How do you grip a protein surface that mixes oil and charge? The target here, an HPt domain-containing protein from Berkiella, presents a helical face where phenylalanines and leucines lie among aspartates and a glutamate. A binder has to cover the greasy side chains without stranding the acids away from water or a polar partner.

The target sequence: MGSSVVSPNINTQLLNDFQVAFQKDLGELIELYLIDARKKFSNLLSALEAKNLENFTGAARELRRRSIDVGAISFSHSCLALEISTQEMRLEHLKKIVFQLEIQFNEVEEELLHIKAAHVAKIKKPF

The starting design, a 63-residue minibinder with two helices: SRRRRRRARILASALLWFSEFKLRRAGREASKGPGEEGERIIRQAIRTVPRLFRRVLRRIARD

Backbone model:
Amino acid sequence: MGSSVVSPNINTQLLNDFQVAFQKDLGELIELYLIDARKKFSNLLSALEAKNLENFTGAARELRRRSIDVGAISFSHSCLALEISTQEMRLEHLKKIVFQLEIQFNEVEEELLHIKAAHVAKIKKPF
Amino acid sequence: SRRRRRRARILASALLWFSEFKLRRAGREASKGPGEEGERIIRQAIRTVPRLFRRVLRRIARD
């Protein structure tokens, strides 16, 4: 059963497309995404504390959009699920979903940092 | 195919987002007035954004 999720957060074919197109700029794209995503994620948590559904939904939407922009498609689907869940307006449920999303994001972050490091090494040592 | 078109749309989206960042950063530096670091950032954006745009469009157009 469990072979399908080895790289569930970043699609390999899409990663190859990004490496070819962005070349040396790929590392900067990854850095920008991680900084931006952490800010949006912090905004999710702040919106929950303030009980501000509009800010919560907006942060989830932006996190979804930016995750697509770096090829984190599976994570973007989780962000969409969170965005849709705001229609229920139950704080305890939203908190649980945000917690689960944070765990997934940590995995995405690890994968992207590894991809960045591997890409830089390839560029510096083509042999 | 459906997968190829999806990847092309994602690549284009990433290009637009990255380009927006580079151009916004260059605009902020231009607003600060003259400086070596600002001029370097602006030149990098002017050279990088069109190069990436051409490269991405060529890759999309091949398919």
């Amino acid at each position: 059963m469990g072979s399908s999720v080895v790289s569930p957060n970043i699609n390999t074919q899409l990663l190859n497309d990004f490496q070819v197109a962005f070349q040396k700029d790929l590392g900067e794209l990854i850095e920008l995404y991680l900084i931006d995503a952490r800010k949006k994620f912090s905004n999710l948590l702040s919106a929950l504390e303030a009980k501000n559904l509009e800010n919560f939904t907006g942060a989830a939407r932006e996190l979804r959009r930016r995750s697509i922009d770096v090829g984190a498609i599976s994570f973007s689907h989780s962000c969409l699920a969170l965005e849709i869940s705001t229609q229920e307006m139950r704080l305890e449920h939203l908190k649980k979903i945000v917690f689960q999303l944070e765990i997934q994001f940590n995995e995405v972050e690890e994968e992207l940092l590894h991809i960045k490091a591997a890409h830089v090494a390839k560029i510096k040592k083509p042999f | 195919s459906r997968r190829r078109r999806r990847r092309a749309r994602i690549l284009a989206s990433a290009l637009l987002w990255f380009s927006e960042f580079k151009l916004r950063r260059a605009g902020r530096e231009a607003s600060k007035g003259p400086g070596e670091e600002g001029e370097r950032i602006i030149r990098q954006a002017i050279r990088t954004v069109p190069r990436l745009f051409r490269r991405v469009l060529r890759r999309i157009a091949r398919d």

Every structure and outcome below is computed by a model, and none has been tested in the lab. Each design changes the parent sequence, meaning the best one so far, and is compared with it. Changes always refer to binder residues.

## Position 10

What does p.Ile10Leu do in the first helix?

Result: The design is much less likely to bind, by the model. Ile10 rests against target Leu14, Phe18 and Ile68, whereas with leucine the binder cannot be placed reliably. The two side chains are equally large and similarly greasy, so the position of the branch probably matters.

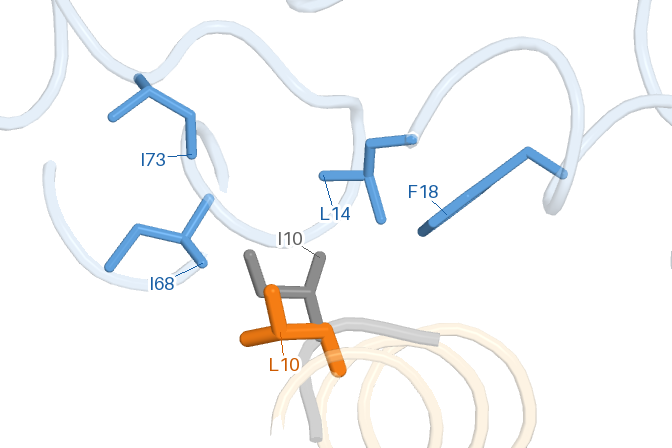
The p.Ile10Leu change near target Leu14, Phe18, Ile68 and Ile73, with the old side chain gray, the new one orange and target residues blue. Each close-up shows one of several predicted models, with close polar atoms joined by dashes; some don't hold up in repeat predictions, and the text doesn't count them.

## Position 48

What happens with p.Thr48Gly in the second helix?

Result: Predicted binding becomes less likely. Thr48 only grazes target Asp25, and glycine makes no lasting contact. Further along, binder Arg51 loses its salt bridge to Asp25, and binder Arg55 and Arg59 lose some packing. Glycine may loosen the helix that positions them.

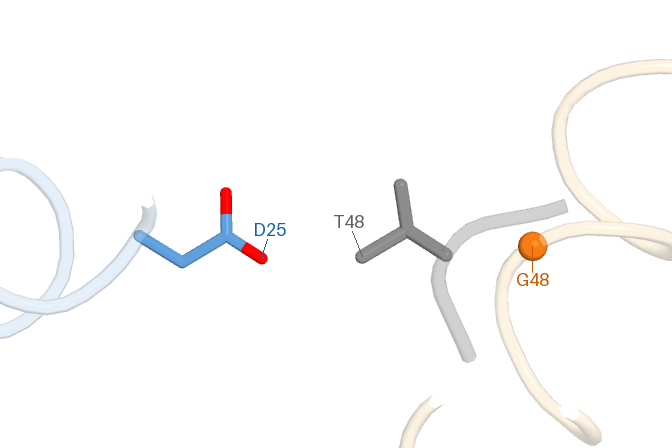
The p.Thr48Gly change beside target Asp25.

## Positions 11, 22 and 52

How do p.Leu11Phe, p.Lys22Asn and p.Leu52Val fare together?

Result: The modelled chance of binding falls sharply. In the parent sequence, both leucines touch target Phe22, and Lys22 pairs with target Glu28. The new design reshapes the greasy pair and removes the charge. It has no dependable docked structure, and no single change can be blamed.

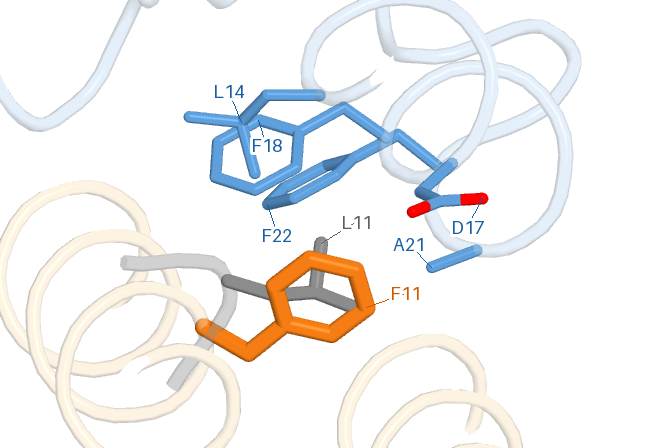
The p.Leu11Phe change with target Leu14, Asp17, Phe18, Ala21 and Phe22.

## Position 59

What about p.Arg59Tyr, near the end of the second helix?

Result: By the model, this design is more likely to bind, and it becomes the parent sequence. Arginine forms a salt bridge with target Asp17. Tyrosine hydrogen-bonds to that acid and also packs against target Val20. A ring with a polar tip plausibly suits this mixed spot, even though binder Arg25 loses its bridge to target Glu28 elsewhere.

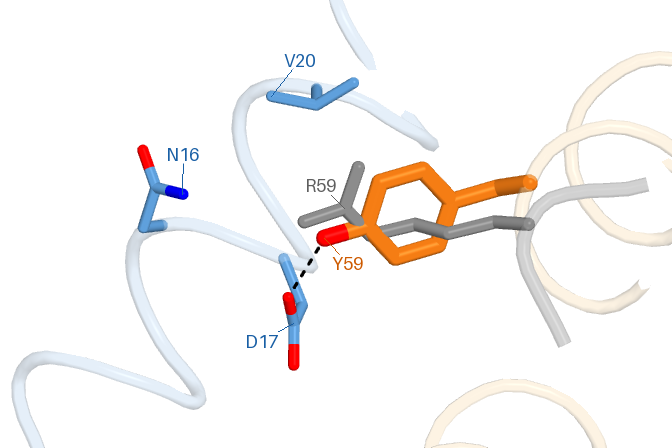
The p.Arg59Tyr change with target Asn16, Asp17 and Val20.

## Position 7

How does the first helix take p.Arg7Met?

Result: Binding is predicted to be far less likely. Arg7 lies against target Gln13 and Leu14 and forms a salt bridge with target Asp17. Methionine touches Leu14 and Asp17 but offers the acid no polar partner, and binder Leu11 slips off Asp17. A greasy group against that carboxylate may be costly.

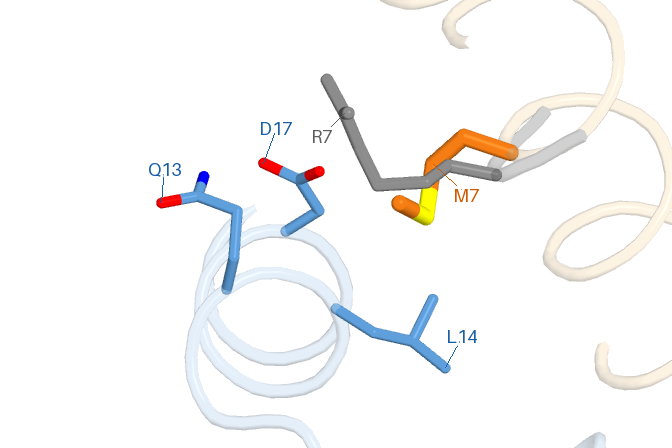
The p.Arg7Met change with target Gln13, Leu14 and Asp17.

## Positions 13, 21 and 52

What comes of combining p.Ser13Asp, p.Phe21Met and p.Leu52Glu?

Result: The model finds this design much less likely to bind. Ser13 hydrogen-bonds to target Asp69, while aspartate brings a like charge close to it. Glu52 does the same near target Asp25 and gives up leucine's packing on target Phe22. Met21 keeps only a faint touch on target Leu32. Repulsion is a plausible cause, though the changes are not separated.

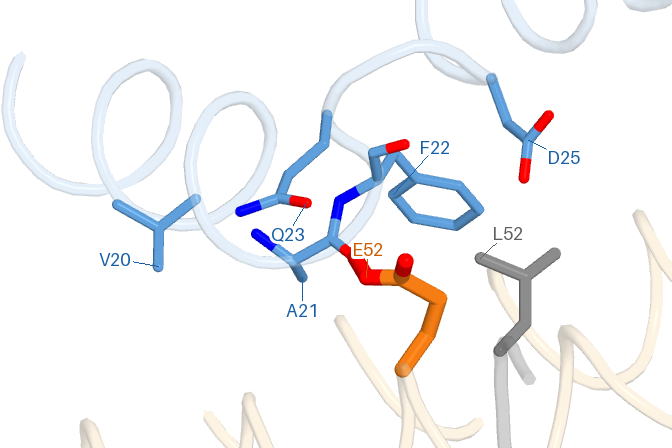
The p.Leu52Glu change with target Val20, Ala21, Phe22, Gln23 and Asp25.

## Position 51

What does p.Arg51His do in the second helix?

Result: The design is less likely to bind, by the model. Arg51 forms a salt bridge with target Asp25, despite lying near the positive target Lys24. Histidine, shorter and mostly neutral, holds no steady contact. The attraction to Asp25 seems to be worth the nearby repulsion.

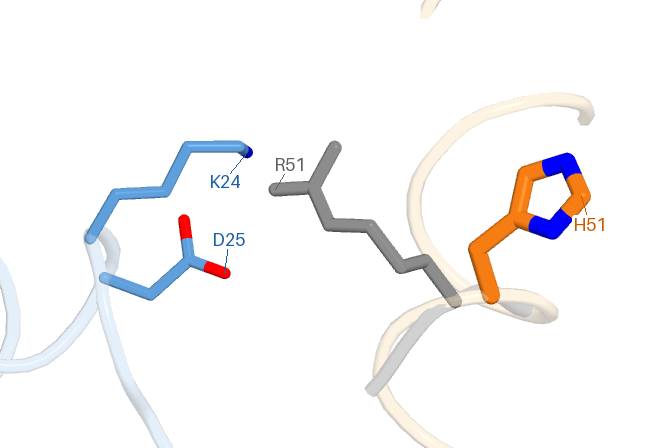
The p.Arg51His change with target Lys24 and Asp25.

## Position 14

What follows from p.Ala14Leu in the first helix?

Result: The predicted likelihood of binding drops steeply. Ala14 nestles against target Phe18, Phe22 and Asp69. Leucine keeps these and reaches target Leu29, but binder Ile10 leaves target Ile68, and binder Arg7 and Leu52 also lose contacts. The extra bulk probably wedges the helix out of its seat.

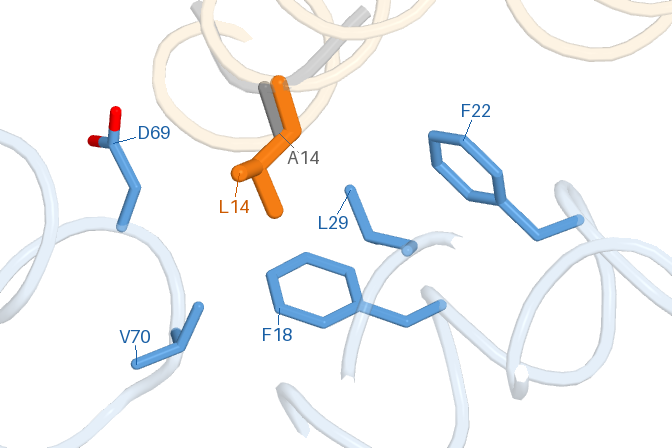
The p.Ala14Leu change with target Phe18, Phe22, Leu29, Asp69 and Val70.

## Positions 11, 52 and 56

How do p.Leu11Val, p.Leu52Tyr and p.Val56Phe work as a set?

Result: Together they make binding less likely in the model. Val11 keeps leucine's contacts with target Asp17 and Phe18. Tyr52 hydrogen-bonds to target Asp25 but leaves target Phe22, which binder Leu15 now touches. Phe56 loses valine's light touch on target Ala21. The rings may fit poorly here, but neither is tested alone.

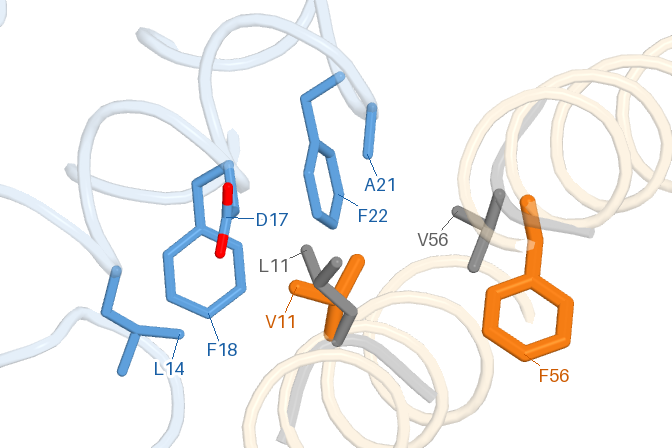
The p.Leu11Val and p.Val56Phe changes with target Leu14, Asp17, Phe18, Ala21 and Phe22.

## Position 18

What is the effect of p.Phe18Leu in the first helix?

Result: This design is more likely to bind, by the model, and is the new parent sequence. Leucine touches the same target residues as phenylalanine: Phe22, Asp25, Glu28 and Leu29. Around it, binder Leu11 gains target Phe22, binder Ala14 gains Leu29 and binder Phe21 gains Glu28. A smaller side chain seems to let the helix settle closer.

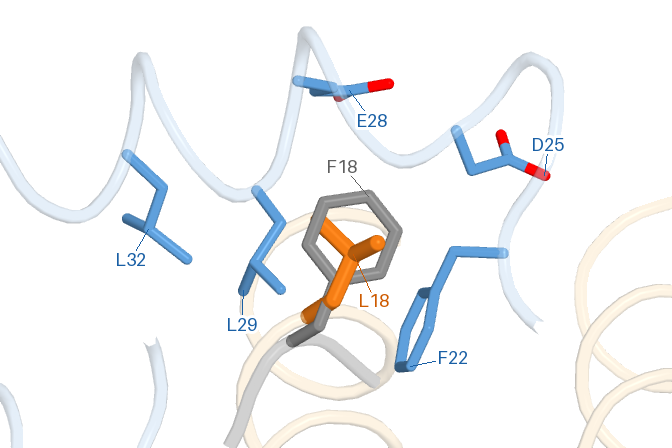
The p.Phe18Leu change with target Phe22, Asp25, Glu28, Leu29 and Leu32.

## Position 21

What happens one turn along, with p.Phe21His?

Result: The predicted chance of binding is about the same, so the parent sequence stays. Phenylalanine packs against target Glu28 and Leu32, and histidine keeps only Leu32. This edge of the interface apparently accepts a smaller, more polar ring.

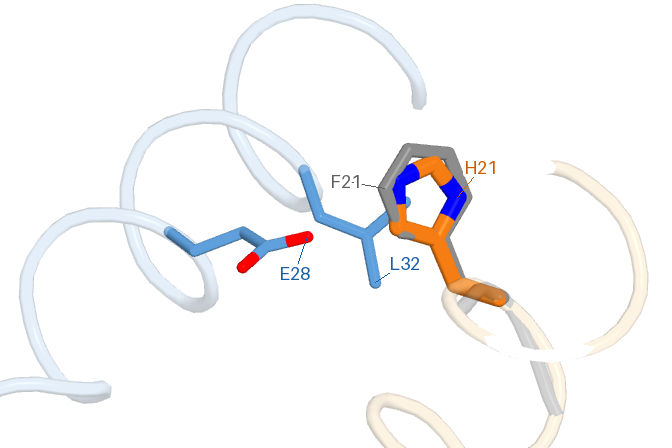
The p.Phe21His change with target Glu28 and Leu32.

## Position 59 again

What does the reversal p.Tyr59Arg do in this parent sequence?

Result: The model rates binding as less likely. Tyr59 hydrogen-bonds to target Asp17 and packs against it and target Val20 and Ala21. Arginine retains only Ala21 and forms no salt bridge here. Tyrosine again comes out ahead, perhaps because it covers this patch more dependably.

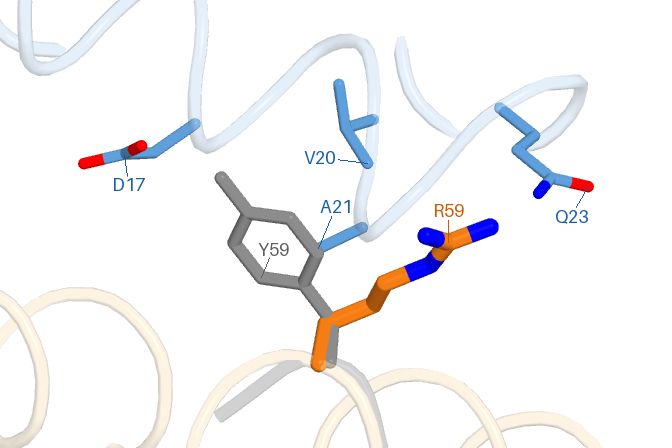
The p.Tyr59Arg change with target Asp17, Val20, Ala21 and Gln23.

## Position 7 again

How does p.Arg7Asn compare with the parent sequence?

Result: Binding is about as likely as before, by the model, and the change is not kept. Asparagine stays against target Leu14 but loses the salt bridge to target Asp17. That bridge therefore looks dispensable. Methionine's problem may instead have been its greasy character, although it was tried in an earlier parent sequence.

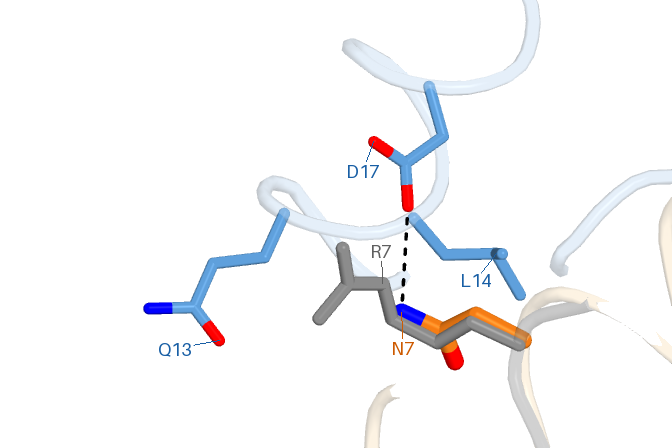
The p.Arg7Asn change with target Gln13, Leu14 and Asp17.

## Positions 3, 21 and 59

What do p.Arg3Glu, p.Phe21His and p.Tyr59Arg do together?

Result: The combination is predicted to be less likely to bind. Glu3 just brushes target Gln13, where arginine had no stable contact. His21 keeps target Glu28 and Leu32, and Arg59 bridges to target Asp17 while packing against Val20 and Ala21. Binder Arg55 loses a hydrogen bond to the target backbone. The outcome resembles that of p.Tyr59Arg alone, but the contacts give no clear cause.

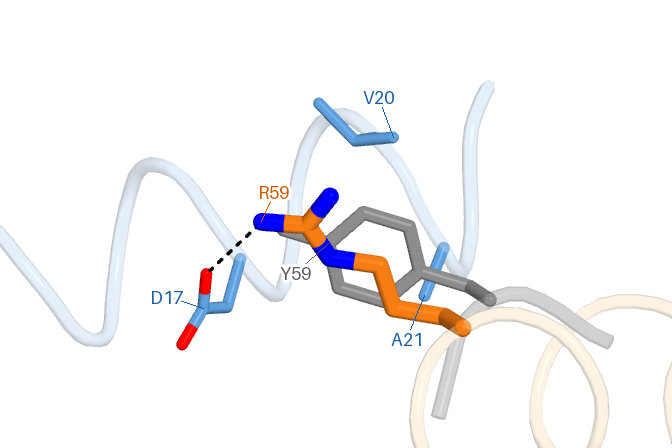
The p.Tyr59Arg change with target Asp17, Val20 and Ala21.

## Positions 52, 55 and 56

How does the second helix respond to p.Leu52Arg, p.Arg55His and p.Val56His?

Result: By the model, the design is far less likely to bind. In the parent sequence, Leu52 and Val56 cover target Phe22, while Arg55 hydrogen-bonds to the backbone of target Ala21 and Phe22 and pairs with target Asp25. None of the replacements keeps a steady contact. This stretch seems to lose its grip, though each change's share is unknown.

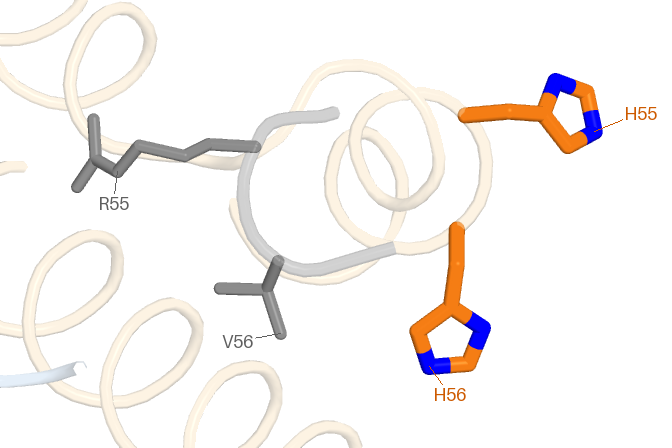
The p.Arg55His and p.Val56His changes, with the old binder laid onto the new pose and no target residue close enough to draw.

## Positions 21, 59 and 63

What results from p.Phe21His, p.Tyr59Arg and p.Asp63Leu?

Result: The design is more likely to bind, by the model, and all three changes are kept. His21 holds target Glu28 and Leu32. Arg59 replaces tyrosine's hydrogen bond to target Asp17 with a salt bridge and preserves its packing. Leu63, in the tail, grazes Asp17, where aspartate had no lasting contact. Removing a negative charge near that acid may help, but p.Asp63Leu is never tried alone.

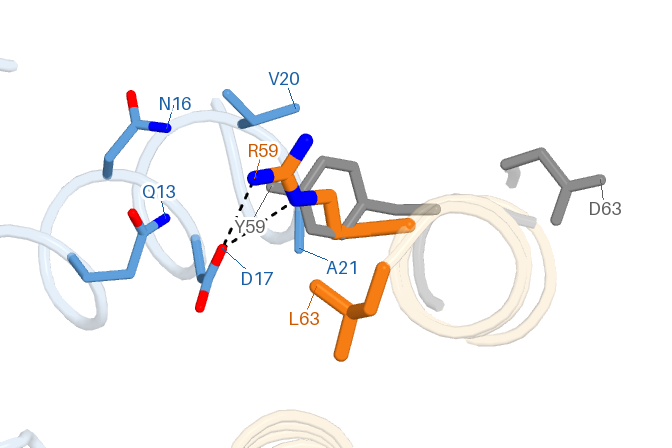
The p.Tyr59Arg and p.Asp63Leu changes with target Gln13, Asn16, Asp17, Val20 and Ala21.

## The overall best

This last design is the best of the run, with a confidently modelled interface, and is predicted to be much more likely to bind than the start. It carries p.Phe18Leu, p.Phe21His and p.Asp63Leu, with position 59 back at arginine.

Its sequence: SRRRRRRARILASALLWLSEHKLRRAGREASKGPGEEGERIIRQAIRTVPRLFRRVLRRIARL

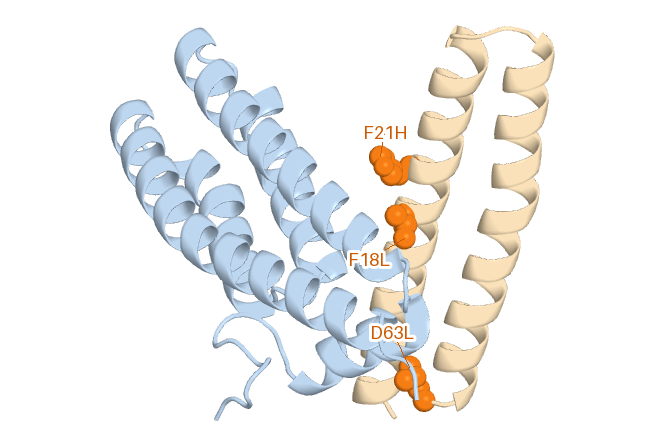
The whole final complex, with the target pale blue, the binder pale orange and side chains that differ from the start as orange spheres.

## What this target wants

The predictions favor a closely fitted greasy core over target Leu14, Phe18, Phe22 and Leu29. On the binder's first helix, that means isoleucine at 10, a small alanine at 14 and leucine rather than phenylalanine at 18. Binder Leu11, Leu52 and Val56 complete the cover, though they were only changed in groups. Binder Trp17 lies against target Leu32, Tyr33 and Arg66 and was never varied.

Around this core, the model favors polar or positive partners for the target's acids: binder Ser13 for Asp69, binder Lys22 and Arg25 for Glu28, and binder Arg51 near Asp25. Binder position 7 accepts arginine or asparagine, and 21 accepts phenylalanine or histidine. At 59, tyrosine leads as a single change, while arginine comes out ahead only alongside binder His21 and Leu63.

The predictions argue against leucine at binder positions 10 or 14, methionine at 7 and glycine at 48. With less certainty, they also disfavor acids facing target Asp25 or Asp69, and polar replacements for the binder's greasy cover over target Phe22.